User: The target is a bacterial DUF4280 domain-containing protein.

Target sequence: MPLAVCMGAMCACSFGASPSTLIVTPENRTMDGAMPAATIMDSVPMKNILPFGMCSSMANPTVAAATAAALGVLTPMPCIPVITGPWFPGSATVLIGNKPALNQSCKAMCAWGGVIQITNPGTTNVQIP

Starting binder: DEFKNAVERARRALESDGFIIIGYMERPDKYAVFYLERRNDYYIFTIFEIKGKLIMVLPRIPQ

Co-folded model of the target and the binder:
């Protein structure tokens, strides 16, 4: 059973050079341990989902332009997450503020083709299906 | 210095063209990134230098 995700969880993008910390919007007052619990709506770029260092995706227009200027040598550029929707699928059974709770198995998608996943949920013993 | 001046000129041009700068990040003499809004659309403007060439990219964020 997947672990619940809270503020301070770590996530990573499949095209990102480094992990980043998940920021939970404080309007959700439910706590997972000492930290606010995350929902599928904690998916706003640059607010909830922070940059993953450098991006290496050729679907990223900036990476494509930099690579072309470098005569075809793949040239990573700063990650600017462009999140195409909420985390999915979310908990089937647990809601926080009428939004499905986020668990470790949820994924988010970047418009530049990156798959974003939870690498550390921030909890050790709180399970959410 | 030359890169810094290019970034400042770009900022002024963006503002005069109706973009609102809602965020900014940079690495001096490497790149600058502007987070932009205009008429309820969002854009990411990146200016950077590769092999002495200034490159500017302004994709609209799909929503």
């Amino acid at each position: 059973m997947p672990l619940a995700v809270c503020m301070g969880a770590m996530c990573a993008c499949s095209f990102g050079a480094s992990p980043s910390t998940l920021i939970v919007t404080p309007e959700n007052r439910t706590m997972d341990g000492a930290m606010p619990a995350a929902t599928i709506m904690d998916s706003v770029p640059m607010k909830n989902i922070l940059p993953f260092g450098m991006c290496s995706s050729m679907a990223n227009p900036t990476v494509a332009a930099a690579t072309a200027a470098a005569l075809g040598v793949l040239t990573p550029m700063p990650c600017i997450p462009v999140i195409t929707g909420p985390w999915f699928p979310g908990s089937a059974t647990v809601l926080i503020g009428n939004k499905p709770a986020l668990n470790q198995s949820c994924k988010a998608m970047c418009a530049w083709g990156g798959v974003i996943q939870i690498t550390n949920p921030g909890t050790t013993n709180v399970q959410i299906p | 210095d030359e890169f810094k001046n290019a970034v400042e000129r770009a900022r002024r041009a963006l503002e005069s063209d109706g973009f609102i700068i809602i965020g900014y990040m940079e690495r001096p003499d490497k790149y600058a990134v502007f987070y932009l809004e205009r008429r309820n659309d969002y854009y990411i403007f990146t200016i950077f230098e590769i092999k002495g060439k200034l490159i500017m990219v302004l994709p609209r964020i799909p929503q």

Reply: Every structure and every change in binding described here is predicted, not measured.

User: For the first round, how would you characterise the impact of the binder mutations Val33→Ile + Phe48→Tyr + Ile50→Val + Lys51→Asn on the bound state?

Reply: The bound state is predicted to be greatly destabilised. In the starting binder, Val33 rests on target Ile80, Phe48 covers target Thr62, Ala65, Ala66 and Met77, and Ile50 meets target Ala66, Ala69 and Ala70, with Lys51 at the fringe. A new hydroxyl at 48 and a shorter chain at 50 may suit this largely nonpolar surface poorly, but the variant has no reliable pose to check. The starting design remains the template, the best so far.

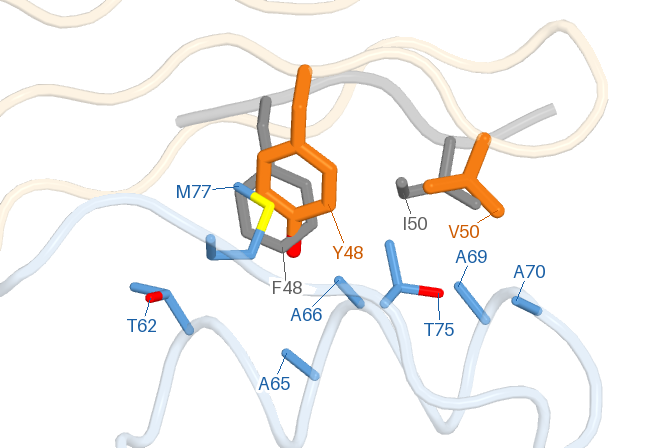
Phe48→Tyr and Ile50→Val near target Thr62, Ala66, Ala69 and Met77, with old side chains gray, new ones orange and target residues blue. Here and below, any dashes link polar atoms that lie close in one sampled model; a bond that most other predictions lack is treated as absent in the text.

User: Suppose Tyr31→Asp + Tyr35→Gly + Lys51→Ala + Val57→Ile were present. Would this become a poorer binder?

Reply: Yes, a far poorer one is predicted, so the template stays. Binder Tyr31 normally lies against target Pro78, Tyr35 against target Met46 and Ile80, and Val57 against target Pro61 and Thr62. The variant cannot be placed with confidence. Trading aromatic rings for a charge and a glycine plausibly strips away packing surface, and glycine can also weaken a strand.

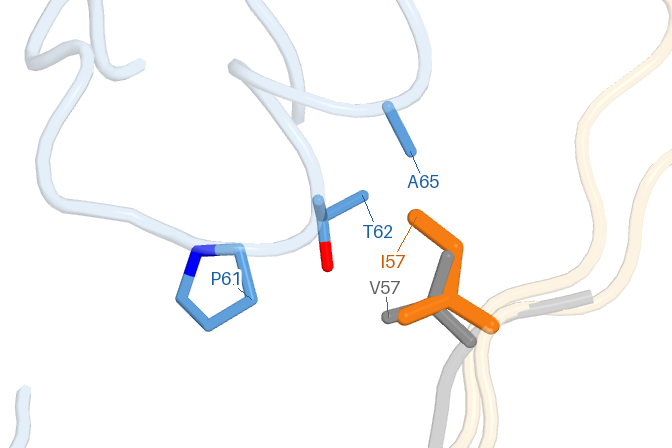
Val57→Ile laid onto the template's pose, beside target Pro61, Thr62 and Ala65.

User: What's Thr46→Leu + Ile50→Ala + Pro59→Ala + Ile61→Ala likely to do to binding?

Reply: Likely diminish it sharply, by prediction, so nothing is kept. The template sets Thr46 on target Thr62, Ile50 on the target's helical alanines, Pro59 on target Pro61 and Ile61 on target Val82. No dependable pose emerges for the variant, whose alanines may be too short to reach those partners.

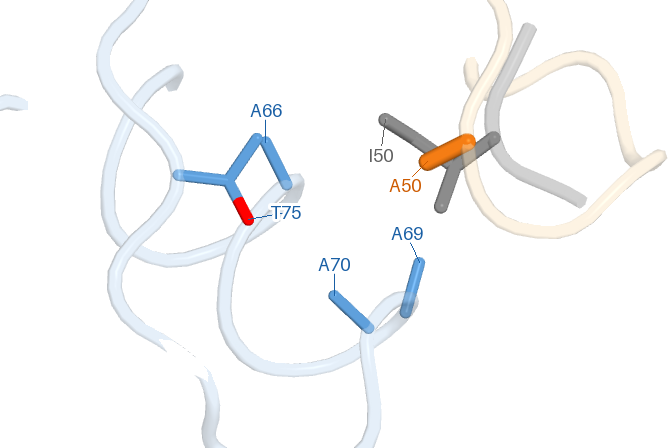
Ile50→Ala laid onto the template's pose, facing target Ala66, Ala69 and Ala70.

User: Sort Met25→Ile + Ile50→Arg into one of three bins: stronger binder, weaker binder, or no change.

Reply: Weaker binder, by a wide predicted margin, and the template stands. Its Met25 touches target Pro78, while Ile50 faces target Ala66, Ala69 and Ala70. Those methyl groups offer arginine no countercharge, a possible cause, though the variant's placement is uncertain and Met25→Ile may contribute.

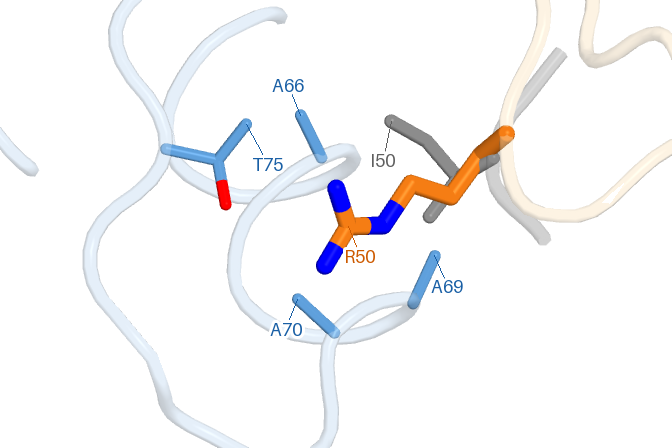
Ile50→Arg beside target Ala66, Ala69, Ala70 and Thr75.

User: How does Tyr31→Arg + Thr46→Lys + Ile50→Phe + Pro59→Val look for binding?

Reply: Poor; predicted binding deteriorates badly, and the template is unchanged. Long, charged chains replace binder Tyr31, on target Pro78, and Thr46, on target Thr62. The other mutations reshape side chains facing the target's alanines and Pro61. Without a credible pose, charge and shape effects cannot be separated.

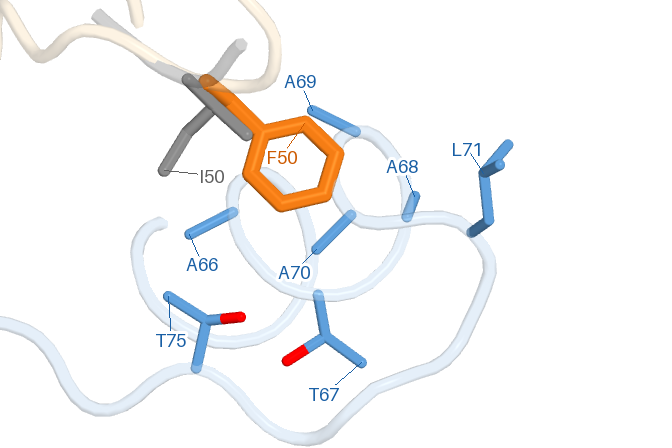
Ile50→Phe laid onto the template's pose, along target Ala66 to Leu71.

User: If we swap in the Tyr31→Phe + Pro62→Trp variant, does the binder hold onto the target any differently?

Reply: Yes, it is predicted to hold less well, so neither mutation is kept. Phenylalanine preserves the ring that meets target Pro78, dropping only the hydroxyl. Tryptophan is a bigger change, replacing a loop proline that just grazes target Val82, Ala111 and Trp112. The new pose is unresolved, and either could be responsible.

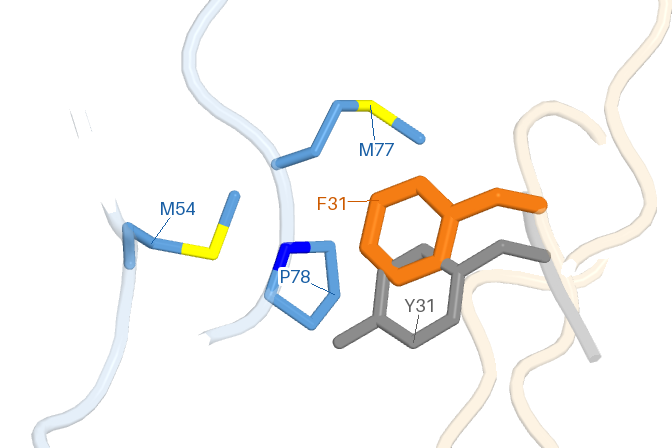
Tyr31→Phe near target Met54, Met77 and Pro78.

User: How would you characterise the impact of Tyr31→Trp on the bound state?

Reply: The modelled bound state is essentially unaltered. Binder Trp31 sits on target Pro78 just as tyrosine does, suggesting that either aromatic face serves this proline. The template keeps Tyr31.

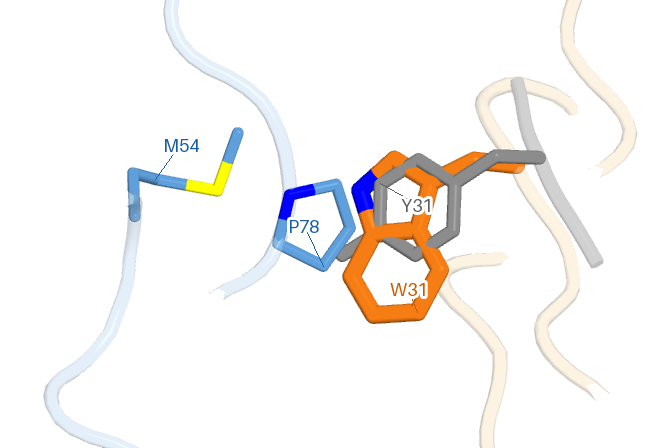
Tyr31→Trp beside target Met54 and Pro78.

User: Suppose Lys51→Arg + Ile61→Val were present. Would this become a poorer binder?

Reply: No, a better one is predicted. Where lysine only brushes the target, binder Arg51 settles against target Leu71, perhaps because its longer, flat-ended chain offers more surface. Val61 still reaches target Val82. Binder Pro62 also gains target Ala111 and Trp112, while Val57 loses target Thr62. Neither mutation can be credited alone, and both enter the template.

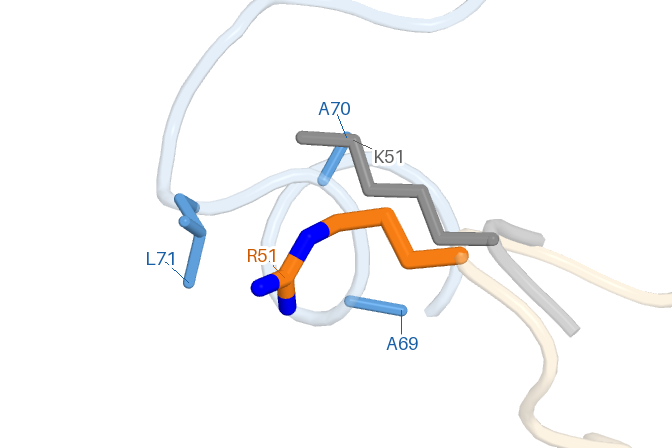
Lys51→Arg near target Ala69, Ala70 and Leu71.

User: What's Met25→Leu + Ile44→Trp + Ile50→Leu + Pro62→Met likely to do to binding?

Reply: It is expected to diminish it greatly, so the template stays. There, Ile44 meets target Ile80, Ile50 the target's alanines, and Pro62 target Ala111 and Trp112. The replacements are all hydrophobic, yet no convincing pose results. Shape may matter too, since tryptophan adds bulk and two strand-favoring isoleucines disappear.

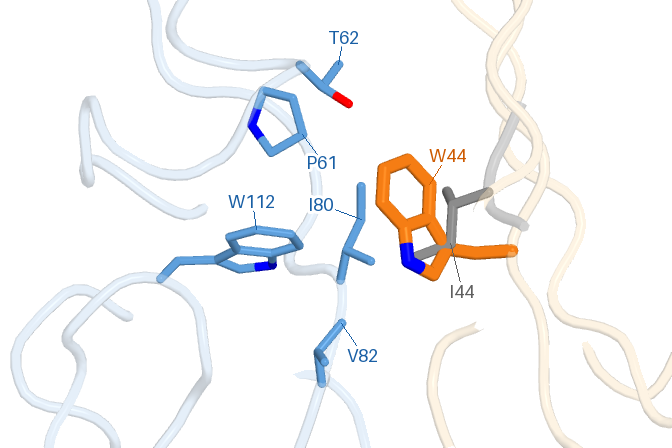
Ile44→Trp among target Pro61, Thr62, Ile80, Val82 and Trp112.

User: Which bin does Arg39→Lys + Arg51→Lys belong in: stronger, weaker, or no change?

Reply: Weaker binder, as computed. Back as lysine, binder residue 51 scarcely reaches target Leu71, and Pro62 loses target Ala111. Binder residue 39 has no consistent target contact in either form, so position 51 is the likelier cause, though it is not isolated. The template keeps both arginines.

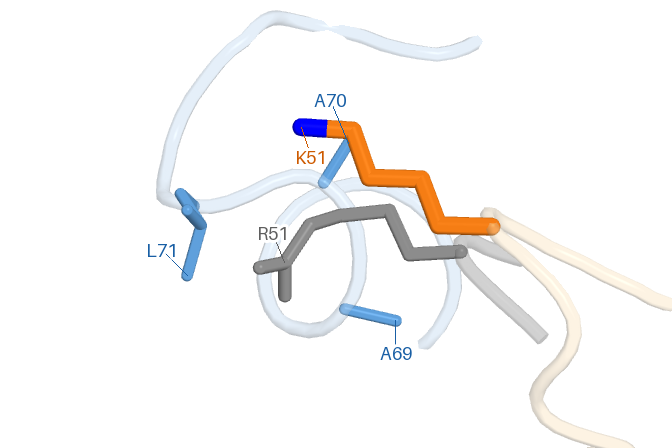
Arg51→Lys beside target Ala69, Ala70 and Leu71.

User: How does Tyr35→Leu look for binding?

Reply: Very promising: predicted binding improves greatly. Binder Leu35 touches target Met46 and Ile80, the same partners as tyrosine, so the contacts alone do not explain the gain. A compact aliphatic chain may fit these nonpolar residues better than a long ring with a polar tip. This mutation acts alone and joins the template.

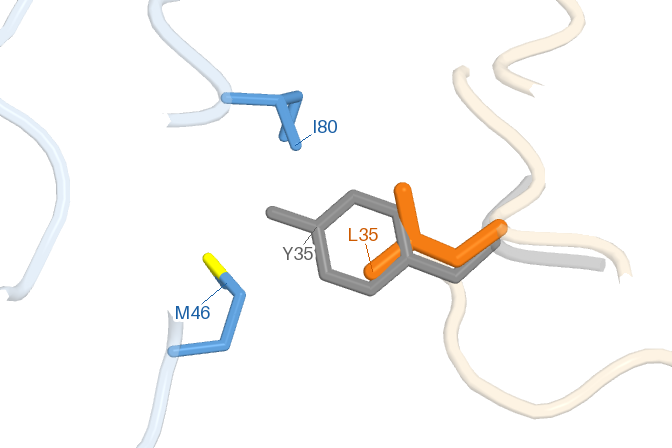
Tyr35→Leu against target Met46 and Ile80.

User: If we swap in Ile50→Phe + Pro59→Ile, does the binder hold on any differently?

Reply: Yes, its predicted hold is much weaker, and the template stays. Binder Phe50 keeps target Ala69 and Ala70 but loses Ala66. Nearby, Arg51 comes off target Leu71 and Ile55 off target Ala69. Ile59 keeps target Pro61 and adds Trp112. The losses cluster around binder position 50, suggesting that the ring fits the target helix badly.

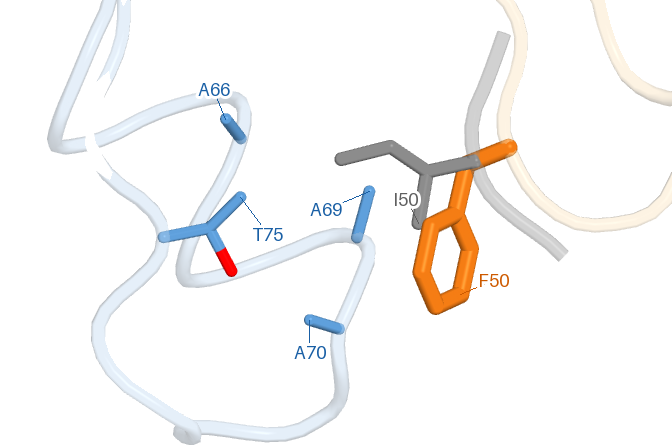
Ile50→Phe facing target Ala66, Ala69, Ala70 and Thr75.

User: How would you characterise the impact of Tyr31→Ser + Arg51→Glu + Pro59→Phe + Val61→Ala on the bound state?

Reply: It is strongly destabilised in the prediction, so none carries forward. The binder gives up its ring on target Pro78, reverses the charge beside target Leu71, adds bulk at target Pro61 and shortens the chain on target Val82. Lost packing is plausible, but there is no trustworthy pose to confirm it.

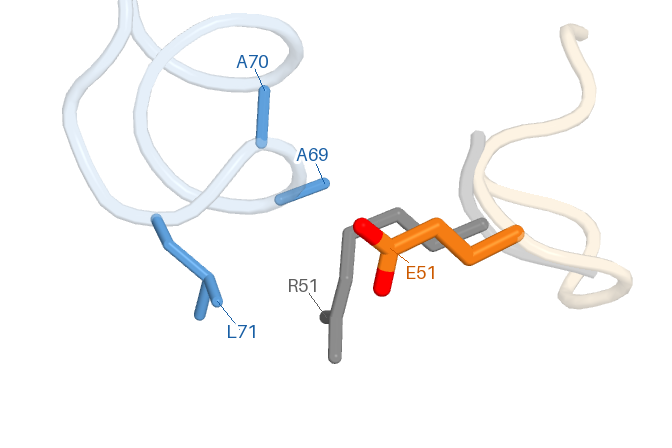
Arg51→Glu laid onto the template's pose, near target Ala69, Ala70 and Leu71.

User: Suppose Ile44→Leu + Ile55→Arg were present. Would the binder be poorer?

Reply: Yes, it is predicted to be poorer, leaving the template as it is. Leu44 still meets target Ile80, and Arg55 target Ala69, but other contacts shift. Binder Leu35 loses target Met46 and Ile80, and Ile50 loses target Ala66. Those losses apparently outweigh gains by binder Met25, Arg51 and Val57 on target Pro78, Ala70 and Thr62, respectively.

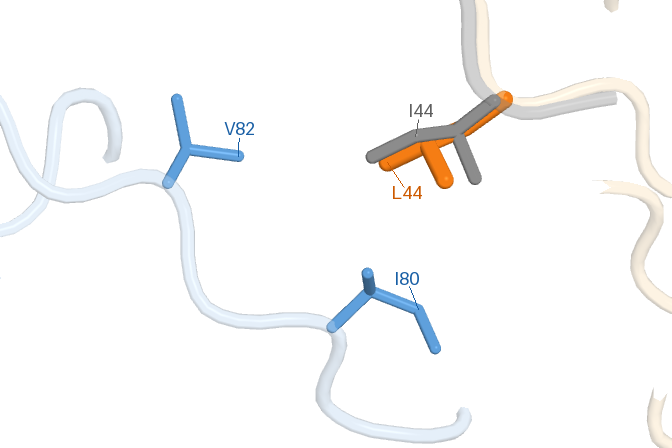
Ile44→Leu beside target Ile80 and Val82.

User: What's Ile44→Trp + Val61→Trp likely to do to binding?

Reply: Likely diminish it severely, the prediction says, so neither is kept. Binder Trp44 spreads from target Ile80 to Pro61, Val82 and Trp112, and hydrogen-bonds to target Thr62. Trp61 extends from target Val82 to Pro45 and Ile80. Binder Tyr31 and Pro62 also gain partners, but Val33 loses target Ile80 and Ile50 loses target Ala66. The large rings may touch more of the target while spoiling the strands' fit.

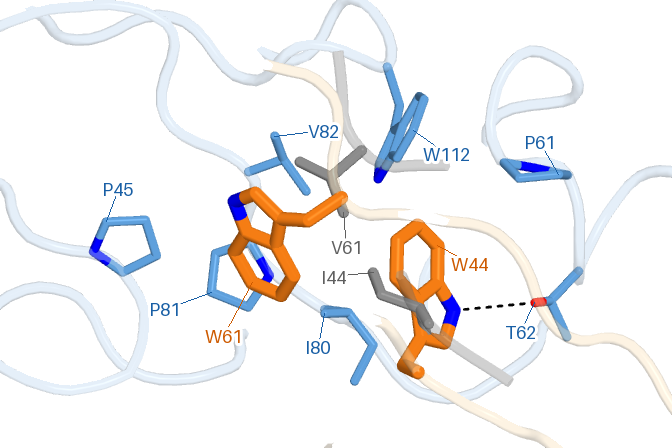
Ile44→Trp and Val61→Trp among target Pro45, Pro61, Thr62, Ile80, Val82 and Trp112.

User: Sort Leu35→Met + Thr46→Met + Pro59→Ile + Pro62→Leu: stronger, weaker, or no change?

Reply: A much weaker binder by prediction, so the template holds. Methionines replace binder Leu35, on target Met46 and Ile80, and the small Thr46, on target Thr62, where crowding is possible. Removing both prolines may also loosen the binder's tail. With the pose undetermined, the cause stays open.

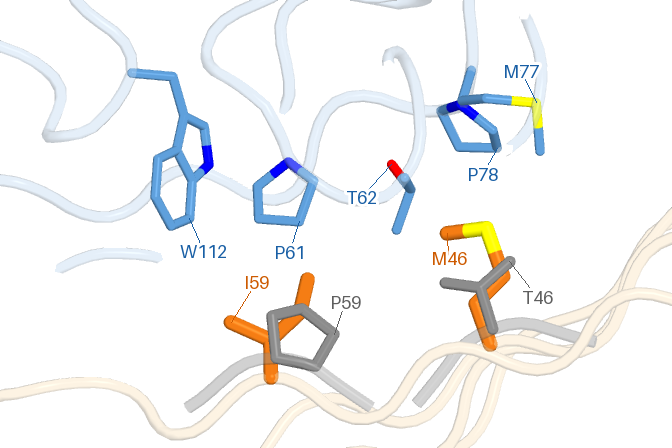
Thr46→Met and Pro59→Ile near target Pro61, Thr62, Met77 and Trp112.

User: How does Ile22→Glu + Arg27→Glu + Tyr31→Trp + Pro59→Ile look for binding?

Reply: Promising: computed binding improves, and all four enter the template. Binder Ile59 keeps target Pro61 and reaches Trp112, which binder Pro62 releases. Trp31 stays on target Pro78, and Met25 gains target Ile80. Binder positions 22 and 27 make no lasting target contact before or after.

Ile59's broader nonpolar reach is a plausible contributor, since Tyr31→Trp alone is neutral on an earlier template. However, the glutamates could act indirectly, and Ile59 also appears in two variants predicted to be far weaker, so its companions evidently matter.

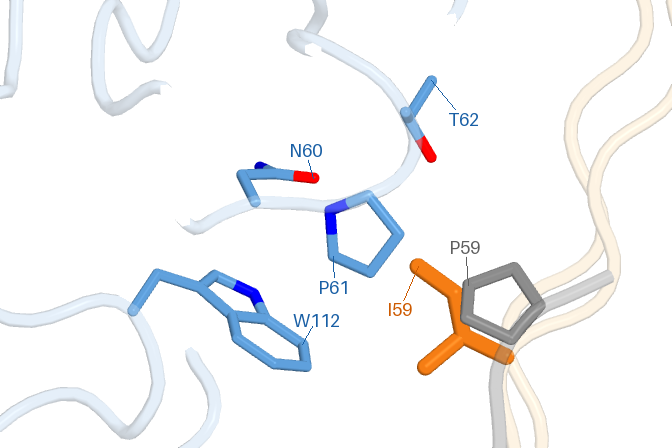
Pro59→Ile beside target Asn60, Pro61, Thr62 and Trp112.

User: If we swap in Met25→Lys, does the binder hold on any differently?

Reply: Not really; its predicted hold is about the same. Binder Met25 touches target Ile80, whereas lysine finds no regular partner. That contact seems dispensable, perhaps because other binder residues also cover target Ile80. The template keeps methionine.

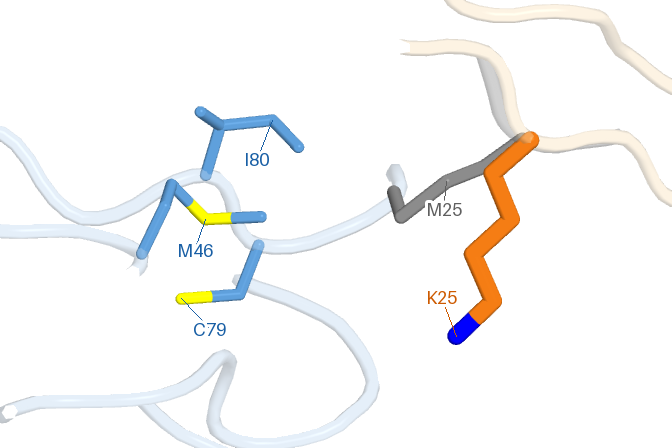
Met25→Lys near target Met46, Cys79 and Ile80.

User: How would you characterise the impact of Leu35→Arg + Ile44→Glu + Arg51→Tyr + Ile59→Met on the bound state?

Reply: It is predicted to be heavily destabilised, and the template stays. Each mutated position keeps its partners, and Tyr51 adds target Ala70. Binder Pro62 regains target Trp112, while Phe48 loses target Ala65. Chemistry may explain more than contacts here: Arg35 and Glu44 both lie against nonpolar target Ile80, where charged groups would pay to shed their water.

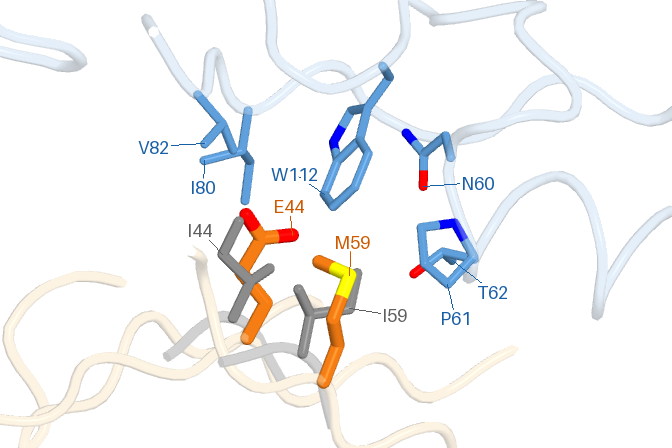
Ile59→Met and Ile44→Glu near target Pro61, Ile80, Val82 and Trp112.

User: Which design is best overall?

Reply: It is the one carrying Ile22→Glu + Arg27→Glu + Tyr31→Trp + Tyr35→Leu + Lys51→Arg + Pro59→Ile + Ile61→Val. It is predicted to bind far better than the start, with a confidently modelled interface.

Final binder: DEFKNAVERARRALESDGFIIEGYMEEPDKWAVFLLERRNDYYIFTIFEIRGKLIMVLIRVPQ

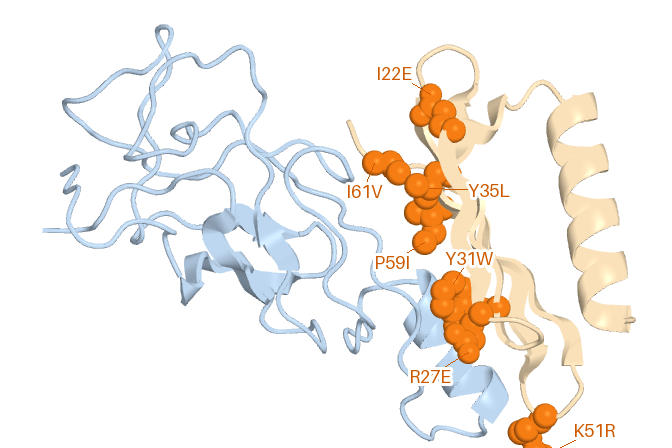
The whole final complex, with the target pale blue, the binder pale orange and side chains that differ from the start as orange spheres.

User: What does this target want from a binder?

Reply: The predictions favor strands presenting a closely fitted, mostly nonpolar face. Around target Ile80, they favor compact aliphatic chains: binder Val33, Ile44 and especially Leu35, which also meets target Met46 and gives the clearest single gain. Target Pro78 accepts either tyrosine or tryptophan at binder position 31, while position 25 tolerates lysine.

Along the target's helical stretch from Thr62 to Ala70, the best design retains binder Thr46, Phe48, Ile50 and Val57. Every replacement of Ile50 fares much worse in prediction, though always alongside other mutations. At the ends of that stretch, the predictions favor Arg51 against target Leu71 and, more tentatively, Ile59 against target Pro61 and Trp112.

Judging from combined mutations, they disfavor charges at binder positions 35, 44 and 50, large rings at 44, 50 and 61, and trimming contact residues to alanine or glycine. Fit appears to matter more than how much of the target a side chain touches.